Q: How does a small helical protein hold on to a surface that is greasy and aromatic in some places and charged in others? Bulk that suits a ring may clash nearby, and a charge that suits one residue may be wasted on the next. The target is a MerR-family transcriptional regulator from Bacillales, a DNA-binding protein. The binder is a 63-residue minibinder.
Target sequence: MESIYSIAEISQKTNLSYDTIRYYGKLGLLPPTKLNDHGRREYGTIHLERLTFISHLKRTGMPLKEIETYMSLATTKQYVNCYRVLCAHKLNIEMQLKEIQASLDVVNYKIDHFYQLMEQLNLGGE
Starting binder: MSREERAARKLSPEYIEAAARRQLKSGDPATLGQIGFEISPDLTPEEVEEFLRRFQKRVDELE

Here is the predicted structure of the unmutated complex.
Amino acid sequence: MESIYSIAEISQKTNLSYDTIRYYGKLGLLPPTKLNDHGRREYGTIHLERLTFISHLKRTGMPLKEIETYMSLATTKQYVNCYRVLCAHKLNIEMQLKEIQASLDVVNYKIDHFYQLMEQLNLGGE
Amino acid sequence: MSREERAARKLSPEYIEAAARRQLKSGDPATLGQIGFEISPDLTPEEVEEFLRRFQKRVDELE
């Protein structure tokens, strides 16, 4: 049987805020929803699956614009291009990691050589 | 099972057929993502691209 979820239930299952879920609906990233007898939106299994997938991409830091590109490529059956979008995102994450490590190396060098650097600037005098 | 045995299973015509039919039945981008999630632990990047080429071909044939 098909499951029906409130916005609260789907928010809990996907770890997305209500505002985020509504915004994704506004952007057209979700199938249409219907109102129940109490005027509240009902979400189905397809909404849960799609939001779960989007939430995974979001957790990796993928920009919303790239998520939209991925979804468009998948809809037009460009599956290899979908994979390449993910590969490009992976390379970007790896580059950011290298930059953070380089920054840490600089800080460590300054800590390790603090007094030598102070002497070169004549801050402690002779 | 070894990684090589799991990869061979995922690249088999039977597995690709089932994946293609699953995608056609749903027509949803999330289903593609789920299929990718299920295969990637067992496949190298080159094997994923081969999977996707065979998968795409089968989807086109079944339409």

A: The site draws on the target's Phe53, Tyr70, Met71, Tyr79, Val80 and Tyr83 for greasy and aromatic surface, with Glu49, Arg50, Lys77 and Arg84 supplying charge. Every verdict on binding here comes from a computed estimate of the interface, and the structures are modelled too; nothing is measured. The starting design is the first baseline, and the model gives it no pose worth trusting.

Q: Round one takes the binder's Glu49, on helix 4, and makes it Gln: E49Q. The shape is nearly kept and the charge goes. Does that matter?

A: Hardly: predicted affinity stays about where it was, and the baseline is unchanged. Neither version has a trustworthy pose, so there are no contacts from which to explain the result.

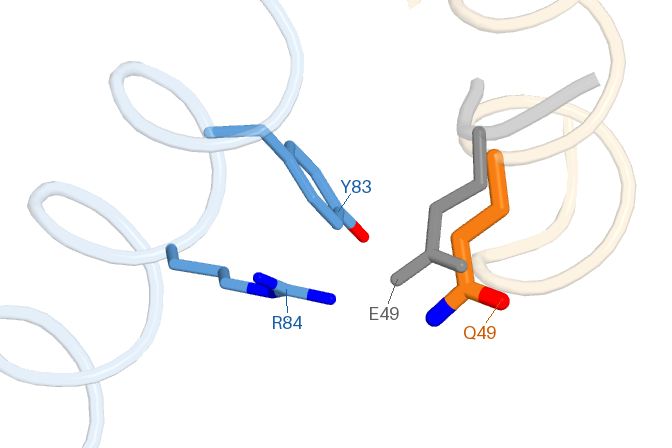
E49Q on the binder, with the old side chain in gray, the new one in orange and the target's Tyr83 and Arg84 in blue. The close-ups each come from a single predicted structure, whose polar contacts are dashed; the text goes by what most predictions agree on, which may be fewer bonds.

Q: The next round pairs two mutations: P29D on helix 3, which puts an acid in place of a rigid proline, and F55W on helix 4, which trades one aromatic for a larger one. What happens?

A: The double mutant is less likely to bind, by the model, so the baseline stays. Again no reliable pose exists before or after. The contacts can't say why, and the pair can't say which mutation does the harm.

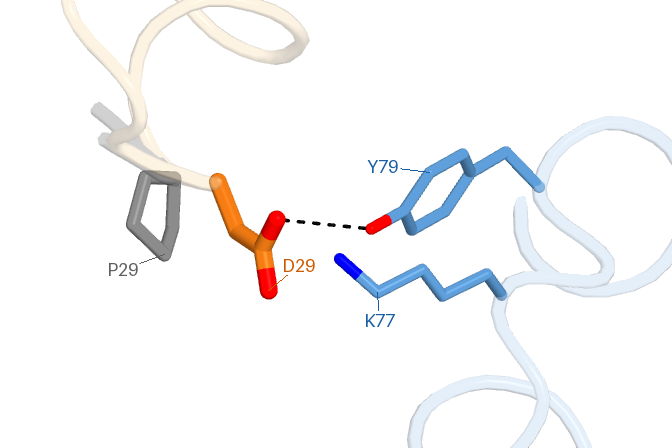
P29D, with the old binder laid onto the new pose, near the target's Lys77 and Tyr79.

Q: Now position 55 changes alone: F55M, a flexible chain for an aromatic ring. Better or worse?

A: Much more likely to bind, by the model, and it becomes the new baseline. A confident pose appears, with the binder's Met55 resting against the target's Tyr79. A plausible reason is that methionine's slim, flexible chain settles against that ring more easily than a stiff phenylalanine does.

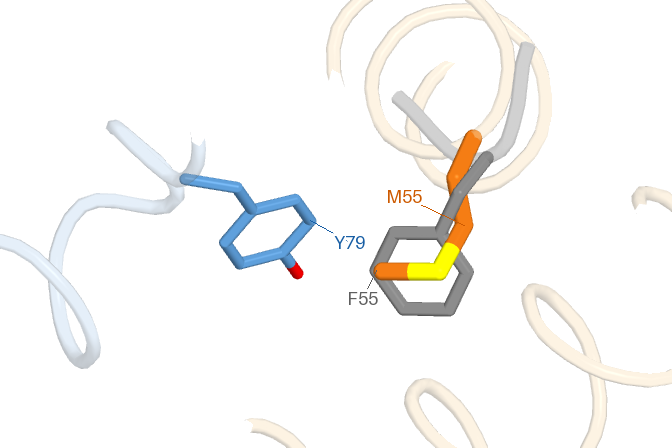
F55M on helix 4 of the binder, beside the target's Tyr79.

Q: With a pose in hand, look at the binder's Leu32 on helix 3. It touches the target's Ala74, Tyr79 and Cys82. Would L32W cover more surface?

A: It is expected to reduce affinity greatly, and the baseline holds. The confident pose vanishes, and Leu32's three contacts go with it. Tryptophan is much bulkier than leucine, so there may simply be no room for it among those residues.

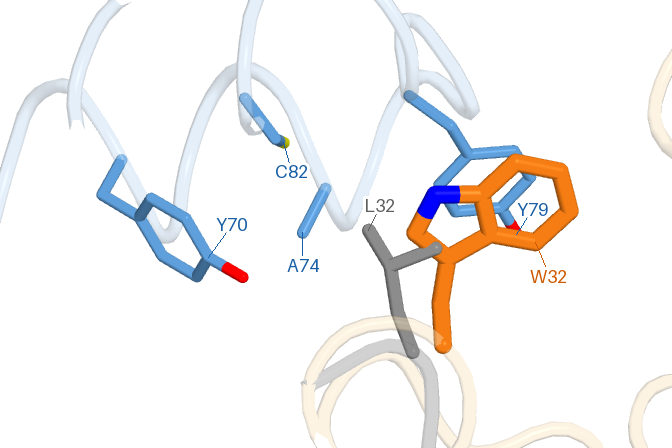
L32W on helix 3 of the binder, near the target's Tyr70, Ala74, Tyr79 and Cys82.

Q: Two residues earlier on the same helix, the binder's Ala30 sits against the target's Glu49 and Phe53. What does A30Y do?

A: Predicted affinity barely moves, so the mutation is not carried forward. Tyr30 meets the same two target residues as Ala30 did, and the binder's Asp28 gains a contact with the target's Ile46. The larger ring seems to be tolerated here without reaching new partners of its own.

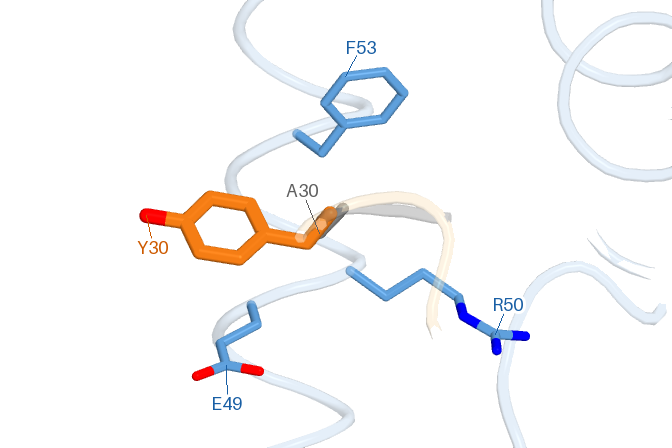
A30Y on helix 3 of the binder, near the target's Glu49, Arg50 and Phe53.

Q: Near the end of helix 4, the binder's Val59 lies against the target's Lys77. How does V59W fare?

A: Far less likely to bind, by the model; the baseline remains as it was. The trusted pose is lost, and the Lys77 contact with it. Tryptophan's extra bulk may push the helix away from the surface.

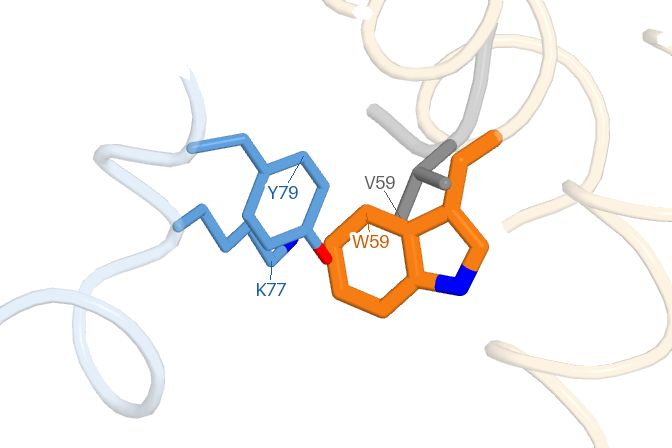
V59W on helix 4 of the binder, near the target's Lys77 and Tyr79.

Q: Next come two helix 4 mutations together. L52W enlarges a leucine that touches the target's Tyr79, Val80 and Tyr83, and D60Y removes an acid that forms a salt bridge with the target's Lys77. Can the interface take both?

A: It can: the pair is expected to leave affinity about the same, and the baseline is kept. Trp52 covers the same three target residues as Leu52. Tyr60 loses the salt bridge but packs against Lys77, and its side chain hydrogen-bonds to that residue's backbone. Perhaps the new contacts make up for the lost charge pairing, though small shifts elsewhere blur the picture.

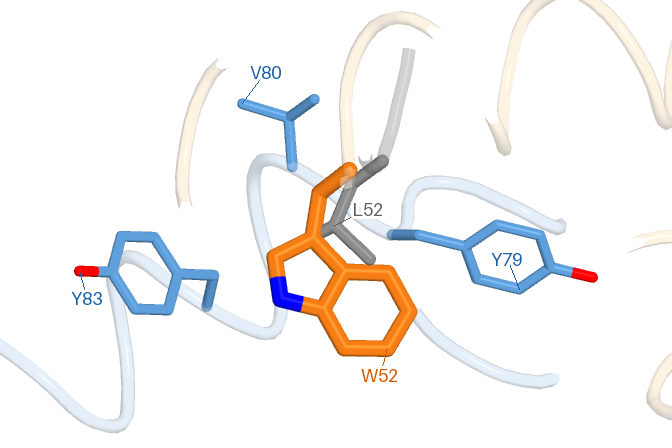
L52W on helix 4 of the binder, near the target's Tyr79, Val80 and Tyr83.

Q: Back on helix 3, the binder's Gly33 only grazes the target's Phe53 and Tyr70. What does a single added methyl group do, in G33A?

A: It is expected to enhance affinity, and the design carrying it becomes the baseline. Ala33 now packs properly against the target's Phe53, and the binder's Asp28 again reaches Ile46. A small greasy group against an aromatic ring is a likely source of the gain.

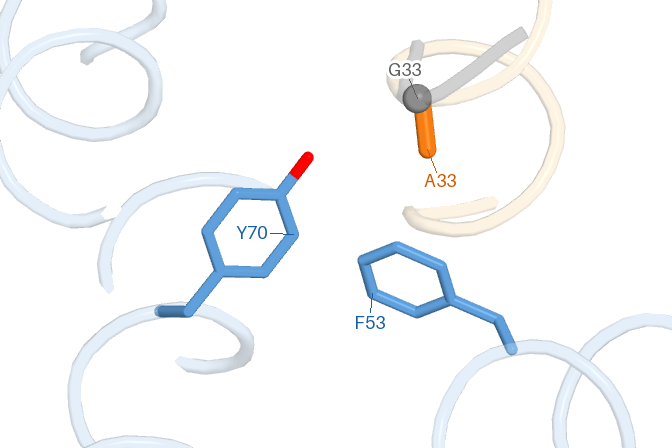
G33A on helix 3 of the binder, near the target's Phe53 and Tyr70.

Q: Position 59 returns with a gentler change. V59T keeps the side chain's size but makes it more polar. Does the contact with the target's Lys77 survive?

A: No, and the variant is far less likely to bind, by the model, so Val59 stays. The confident pose disappears once more. Since threonine is about as large as valine, bulk can't be the whole story at this position; its polarity may be what hurts here.

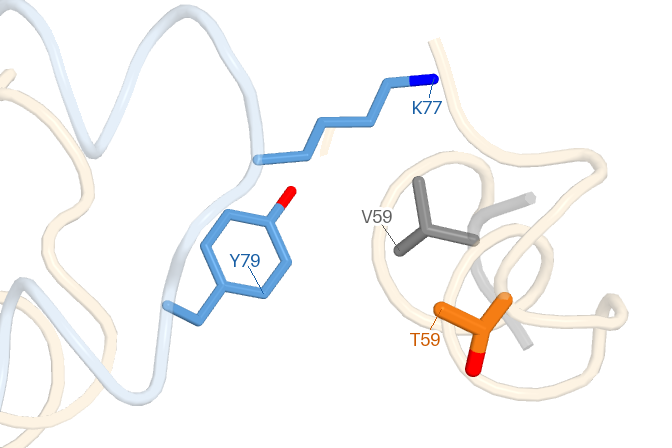
V59T, with the variant laid onto the earlier design's pose, near the target's Lys77 and Tyr79.

Q: P29D comes back, this time beside P45L at the start of helix 4. In the baseline, the binder's Pro29 packs against the target's Met71 and Ala74, while Pro45 just brushes Tyr83. Does the new pairing help?

A: It is expected to reduce affinity sharply, and the baseline stands. Yet the new contacts look attractive: Asp29 forms a salt bridge with the target's Arg50 and touches Phe53, Tyr70 and Met71, while Leu45 packs on Tyr83. Against that, the binder's Leu32 loses Ala74 and its Ala33 loses Phe53. Those losses may matter more, but neither mutation can be blamed alone.

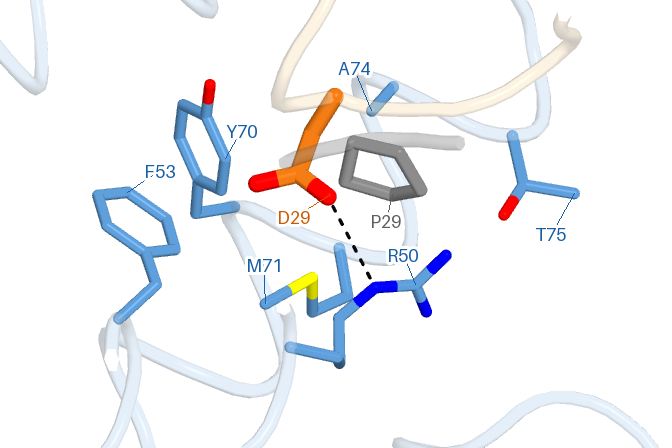
P29D on helix 3 of the binder, near the target's Arg50, Phe53, Tyr70, Met71, Ala74 and Thr75.

Q: L32W was tried before Ala33 joined the baseline. Does it do any better in the newer design?

A: It doesn't: affinity is again predicted to fall a long way, and Leu32 is retained. As before, the contacts with the target's Ala74, Tyr79 and Cys82 give way to no dependable pose. Too much bulk remains the simplest inference, now in two backgrounds.

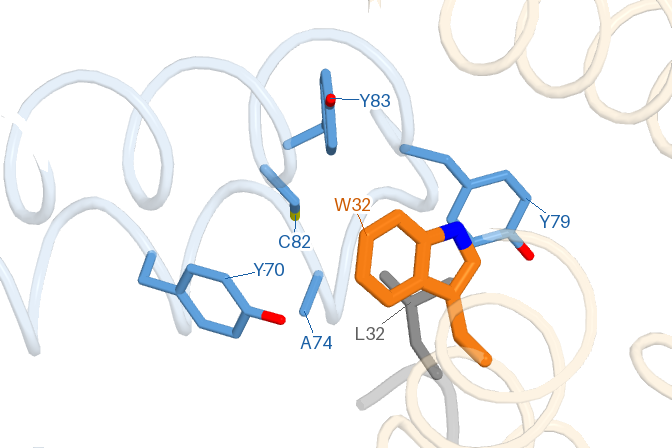
L32W in the later design, near the target's Tyr70, Ala74, Tyr79, Cys82 and Tyr83.

Q: The binder's Ala33 packs on the target's Phe53. What if it becomes long and charged, as in A33R?

A: The model finds this variant far less likely to bind, and the baseline is unchanged. The pose is no longer trusted, and the Phe53 contact is gone. A long, positively charged chain is probably a poor replacement for a small greasy one against that ring.

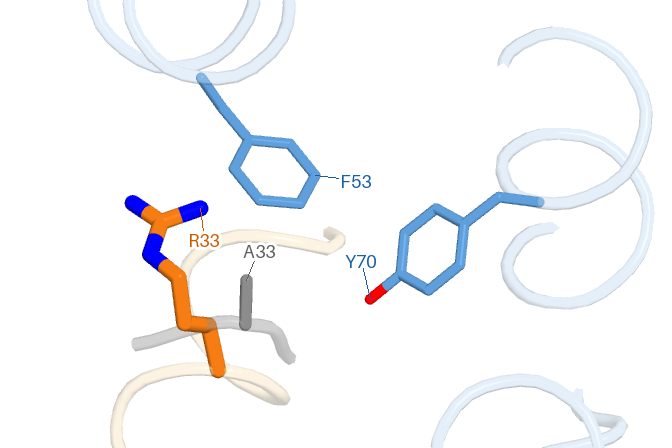
A33R on helix 3 of the binder, near the target's Phe53 and Tyr70.

Q: Two mutations now swap an amide and an acid. In the baseline, the binder's Gln56 touches the target's Lys77 and Tyr79, and Glu63, in the tail, forms a salt bridge with Lys77. What do Q56E and E63Q do together?

A: Together they are expected to cut affinity heavily, so neither is kept. Glu56 still touches Tyr79, shifts from Lys77 to Gln78, and gains side-chain hydrogen bonds to the backbone of Tyr79 and Val80. Gln63 keeps only a hydrogen bond to Lys77. Losing the charge at 63 may contribute, but the pair doesn't separate the two effects.

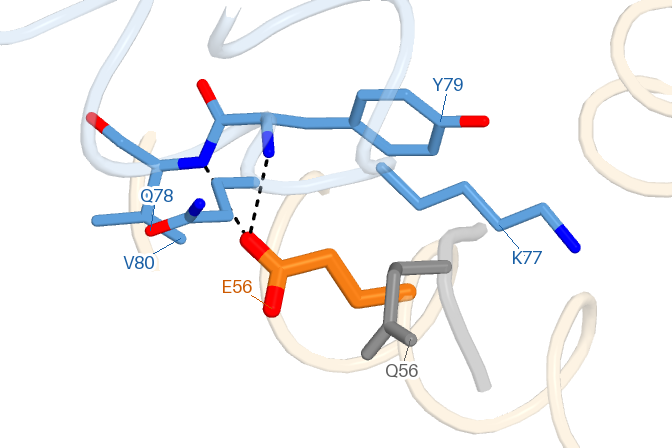
Q56E from the double mutant, near the target's Lys77, Gln78, Tyr79 and Val80.

Q: Then take Q56E by itself, with Glu63 left in place. Is it harmless?

A: Not by the model, which rates it less likely to bind, though the drop is smaller than for the pair. The baseline keeps Gln56. Glu56 holds both of glutamine's contacts, with Lys77 and Tyr79, and adds hydrogen bonds to the backbone of the target's Tyr79 and Val80. On contacts alone it should do well, so they don't explain the loss.

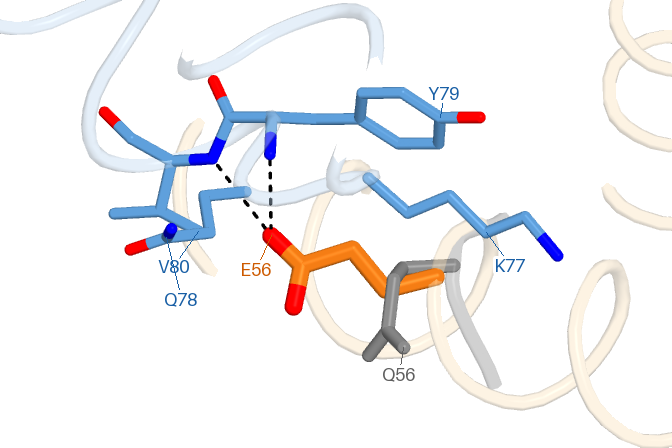
Q56E alone on helix 4 of the binder, near the target's Lys77, Gln78, Tyr79 and Val80.

Q: Another pair: M55I replaces the methionine that packs on the target's Tyr79, and E63Y replaces the acid paired with Lys77. Do they hold?

A: They don't; the double mutant is far less likely to bind, by the model, and the baseline survives intact. No confident pose remains, so both contacts are lost. Isoleucine is shorter and branched, and tyrosine lacks the acid's charge. Either could be at fault, and this round can't tell which.

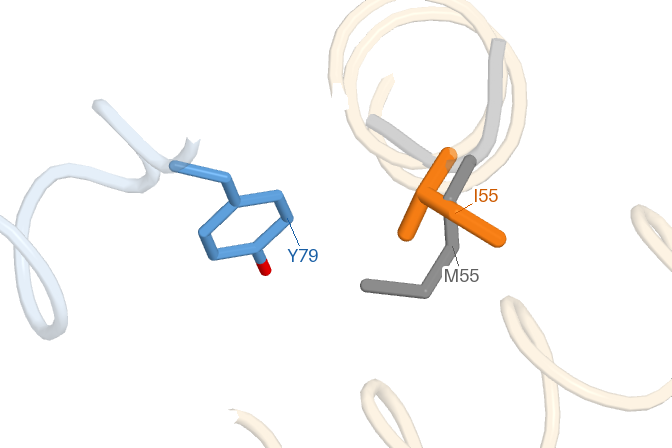
M55I on helix 4 of the binder, beside the target's Tyr79.

Q: The binder's Leu52 touches the target's Tyr79, Val80 and Tyr83. What does L52Y, on its own, change?

A: Very little: predicted affinity is about the same, and leucine stays in the baseline. Tyr52 touches the same three residues, and the backbone of the binder's Pro29 picks up a hydrogen bond to the target's Tyr70. This spot apparently accepts a larger aromatic without profiting from it.

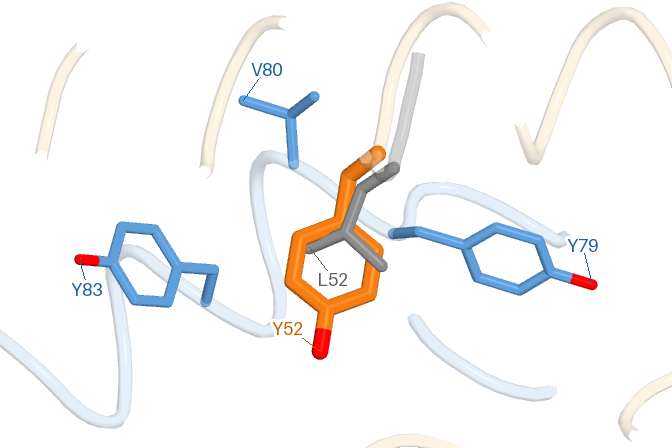
L52Y on helix 4 of the binder, near the target's Tyr79, Val80 and Tyr83.

Q: Now two neighbors on helix 3 both become tyrosine: P29Y and A30Y. Pro29 packs on the target's Met71 and Ala74, and Ala30 on Phe53. Is that too much bulk?

A: Apparently not, as the pair is expected to enhance affinity and becomes the new baseline. Tyr29 spreads over the target's Leu29, Arg50, Phe53, Tyr70 and Met71; its side chain hydrogen-bonds to the backbone of Leu29, and its own backbone bonds to Tyr70. Tyr30 touches Glu49, Arg50 and Phe53. A30Y alone made little difference in an earlier background, which hints that Tyr29 matters more, without proving it.

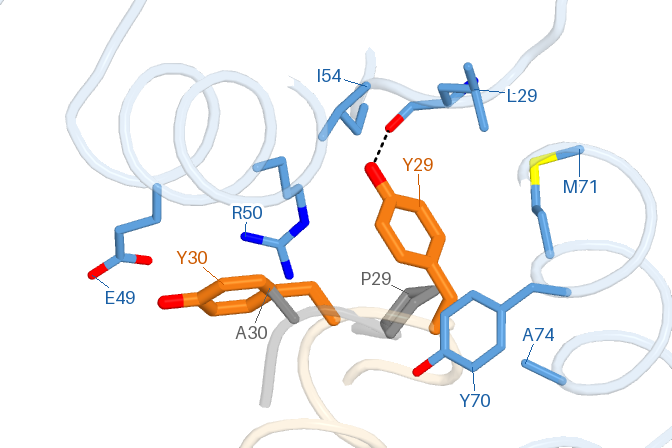
P29Y and A30Y on helix 3 of the binder, near the target's Leu29, Glu49, Arg50, Ile54, Tyr70, Met71 and Ala74.

Q: What if position 29 goes back to proline while Tyr30 stays, with Q56E added? That is Y29P plus Q56E.

A: This combination is much less likely to bind, by the model, so the baseline keeps Tyr29 and Gln56. Pro29 returns to Met71 and Ala74 and gives up the wider set of contacts, including both hydrogen bonds. Glu56 trades Lys77 for Gln78 and again bonds to the backbone of Tyr79 and Val80. The lost tyrosine surface may well count, but Q56E also scored poorly alone, so the blame can't be assigned.

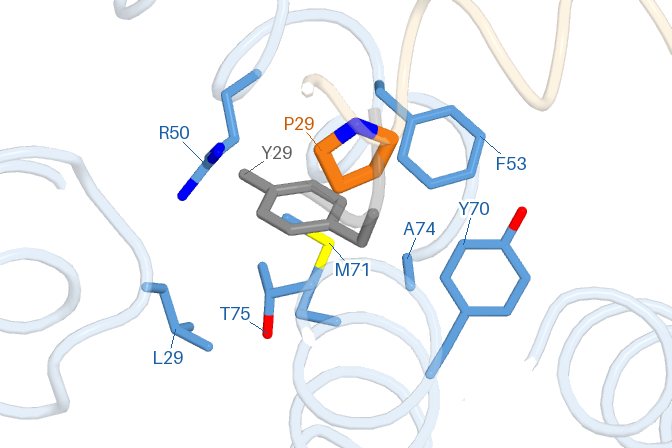
Y29P on helix 3 of the binder, near the target's Leu29, Arg50, Phe53, Tyr70, Met71, Ala74 and Thr75.

Q: Which design stands as the overall best, then?

A: The one carrying F55M, G33A, P29Y and A30Y. By the model it is far more likely to bind than the starting design, and its pose is a confident one.
Final binder: MSREERAARKLSPEYIEAAARRQLKSGDYYTLAQIGFEISPDLTPEEVEEFLRRMQKRVDELE

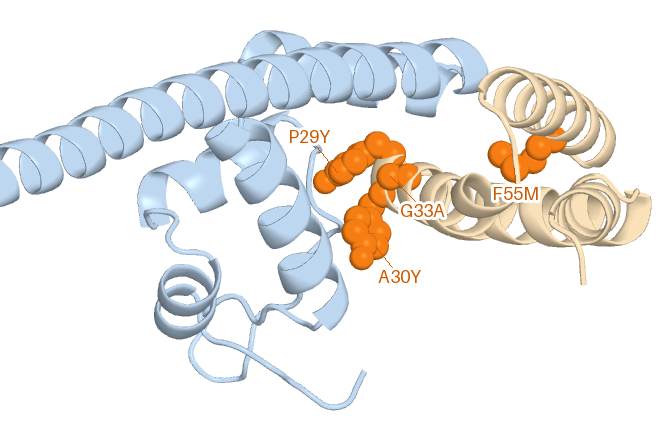
The whole final complex, with the target in pale blue, the binder in pale orange and the side chains that differ from the start as orange spheres.

Q: What does this target want from a binder?

A: The predictions favor two helices with different jobs. On helix 3, position 32 wants a mid-sized greasy side chain: leucine sits among the target's Ala74, Tyr79 and Cys82, and tryptophan fails twice. Position 33 wants something small, since alanine beats glycine against Phe53 and arginine is heavily penalized. Tyrosines at 29 and 30 are favored as a pair, reaching Arg50, Phe53 and, from 29, Tyr70 and Met71. Asp29 appears only in losing pairs, so the case against it is suggestive.

On helix 4, methionine at 55 suits the target's Tyr79 better than phenylalanine; tryptophan and isoleucine also lose there, but only in company. Position 59 favors valine, with both bulky tryptophan and polar threonine predicted to cost a great deal. Position 52 is forgiving: leucine and tyrosine do equally well, as does tryptophan alongside D60Y. Position 56 favors neutral glutamine over glutamate, for reasons the contacts don't show.

For charge, the final model pairs the binder's Asp60 and Glu63 with Lys77, Glu49 with Arg84, and Asp28 with Arg50. The evidence that these are needed is thin. Both changes at 63 come in losing pairs, D60Y is tolerated beside L52W, E49Q changes little in the starting design, and Asp28 is never tested.

The broad caution is to avoid oversized side chains at 32 and 59, and a long charged one at 33. A new hydrogen bond or salt bridge is no guarantee either: Q56E gains the first and the P29D and P45L pair gains the second, yet both are predicted to bind less well.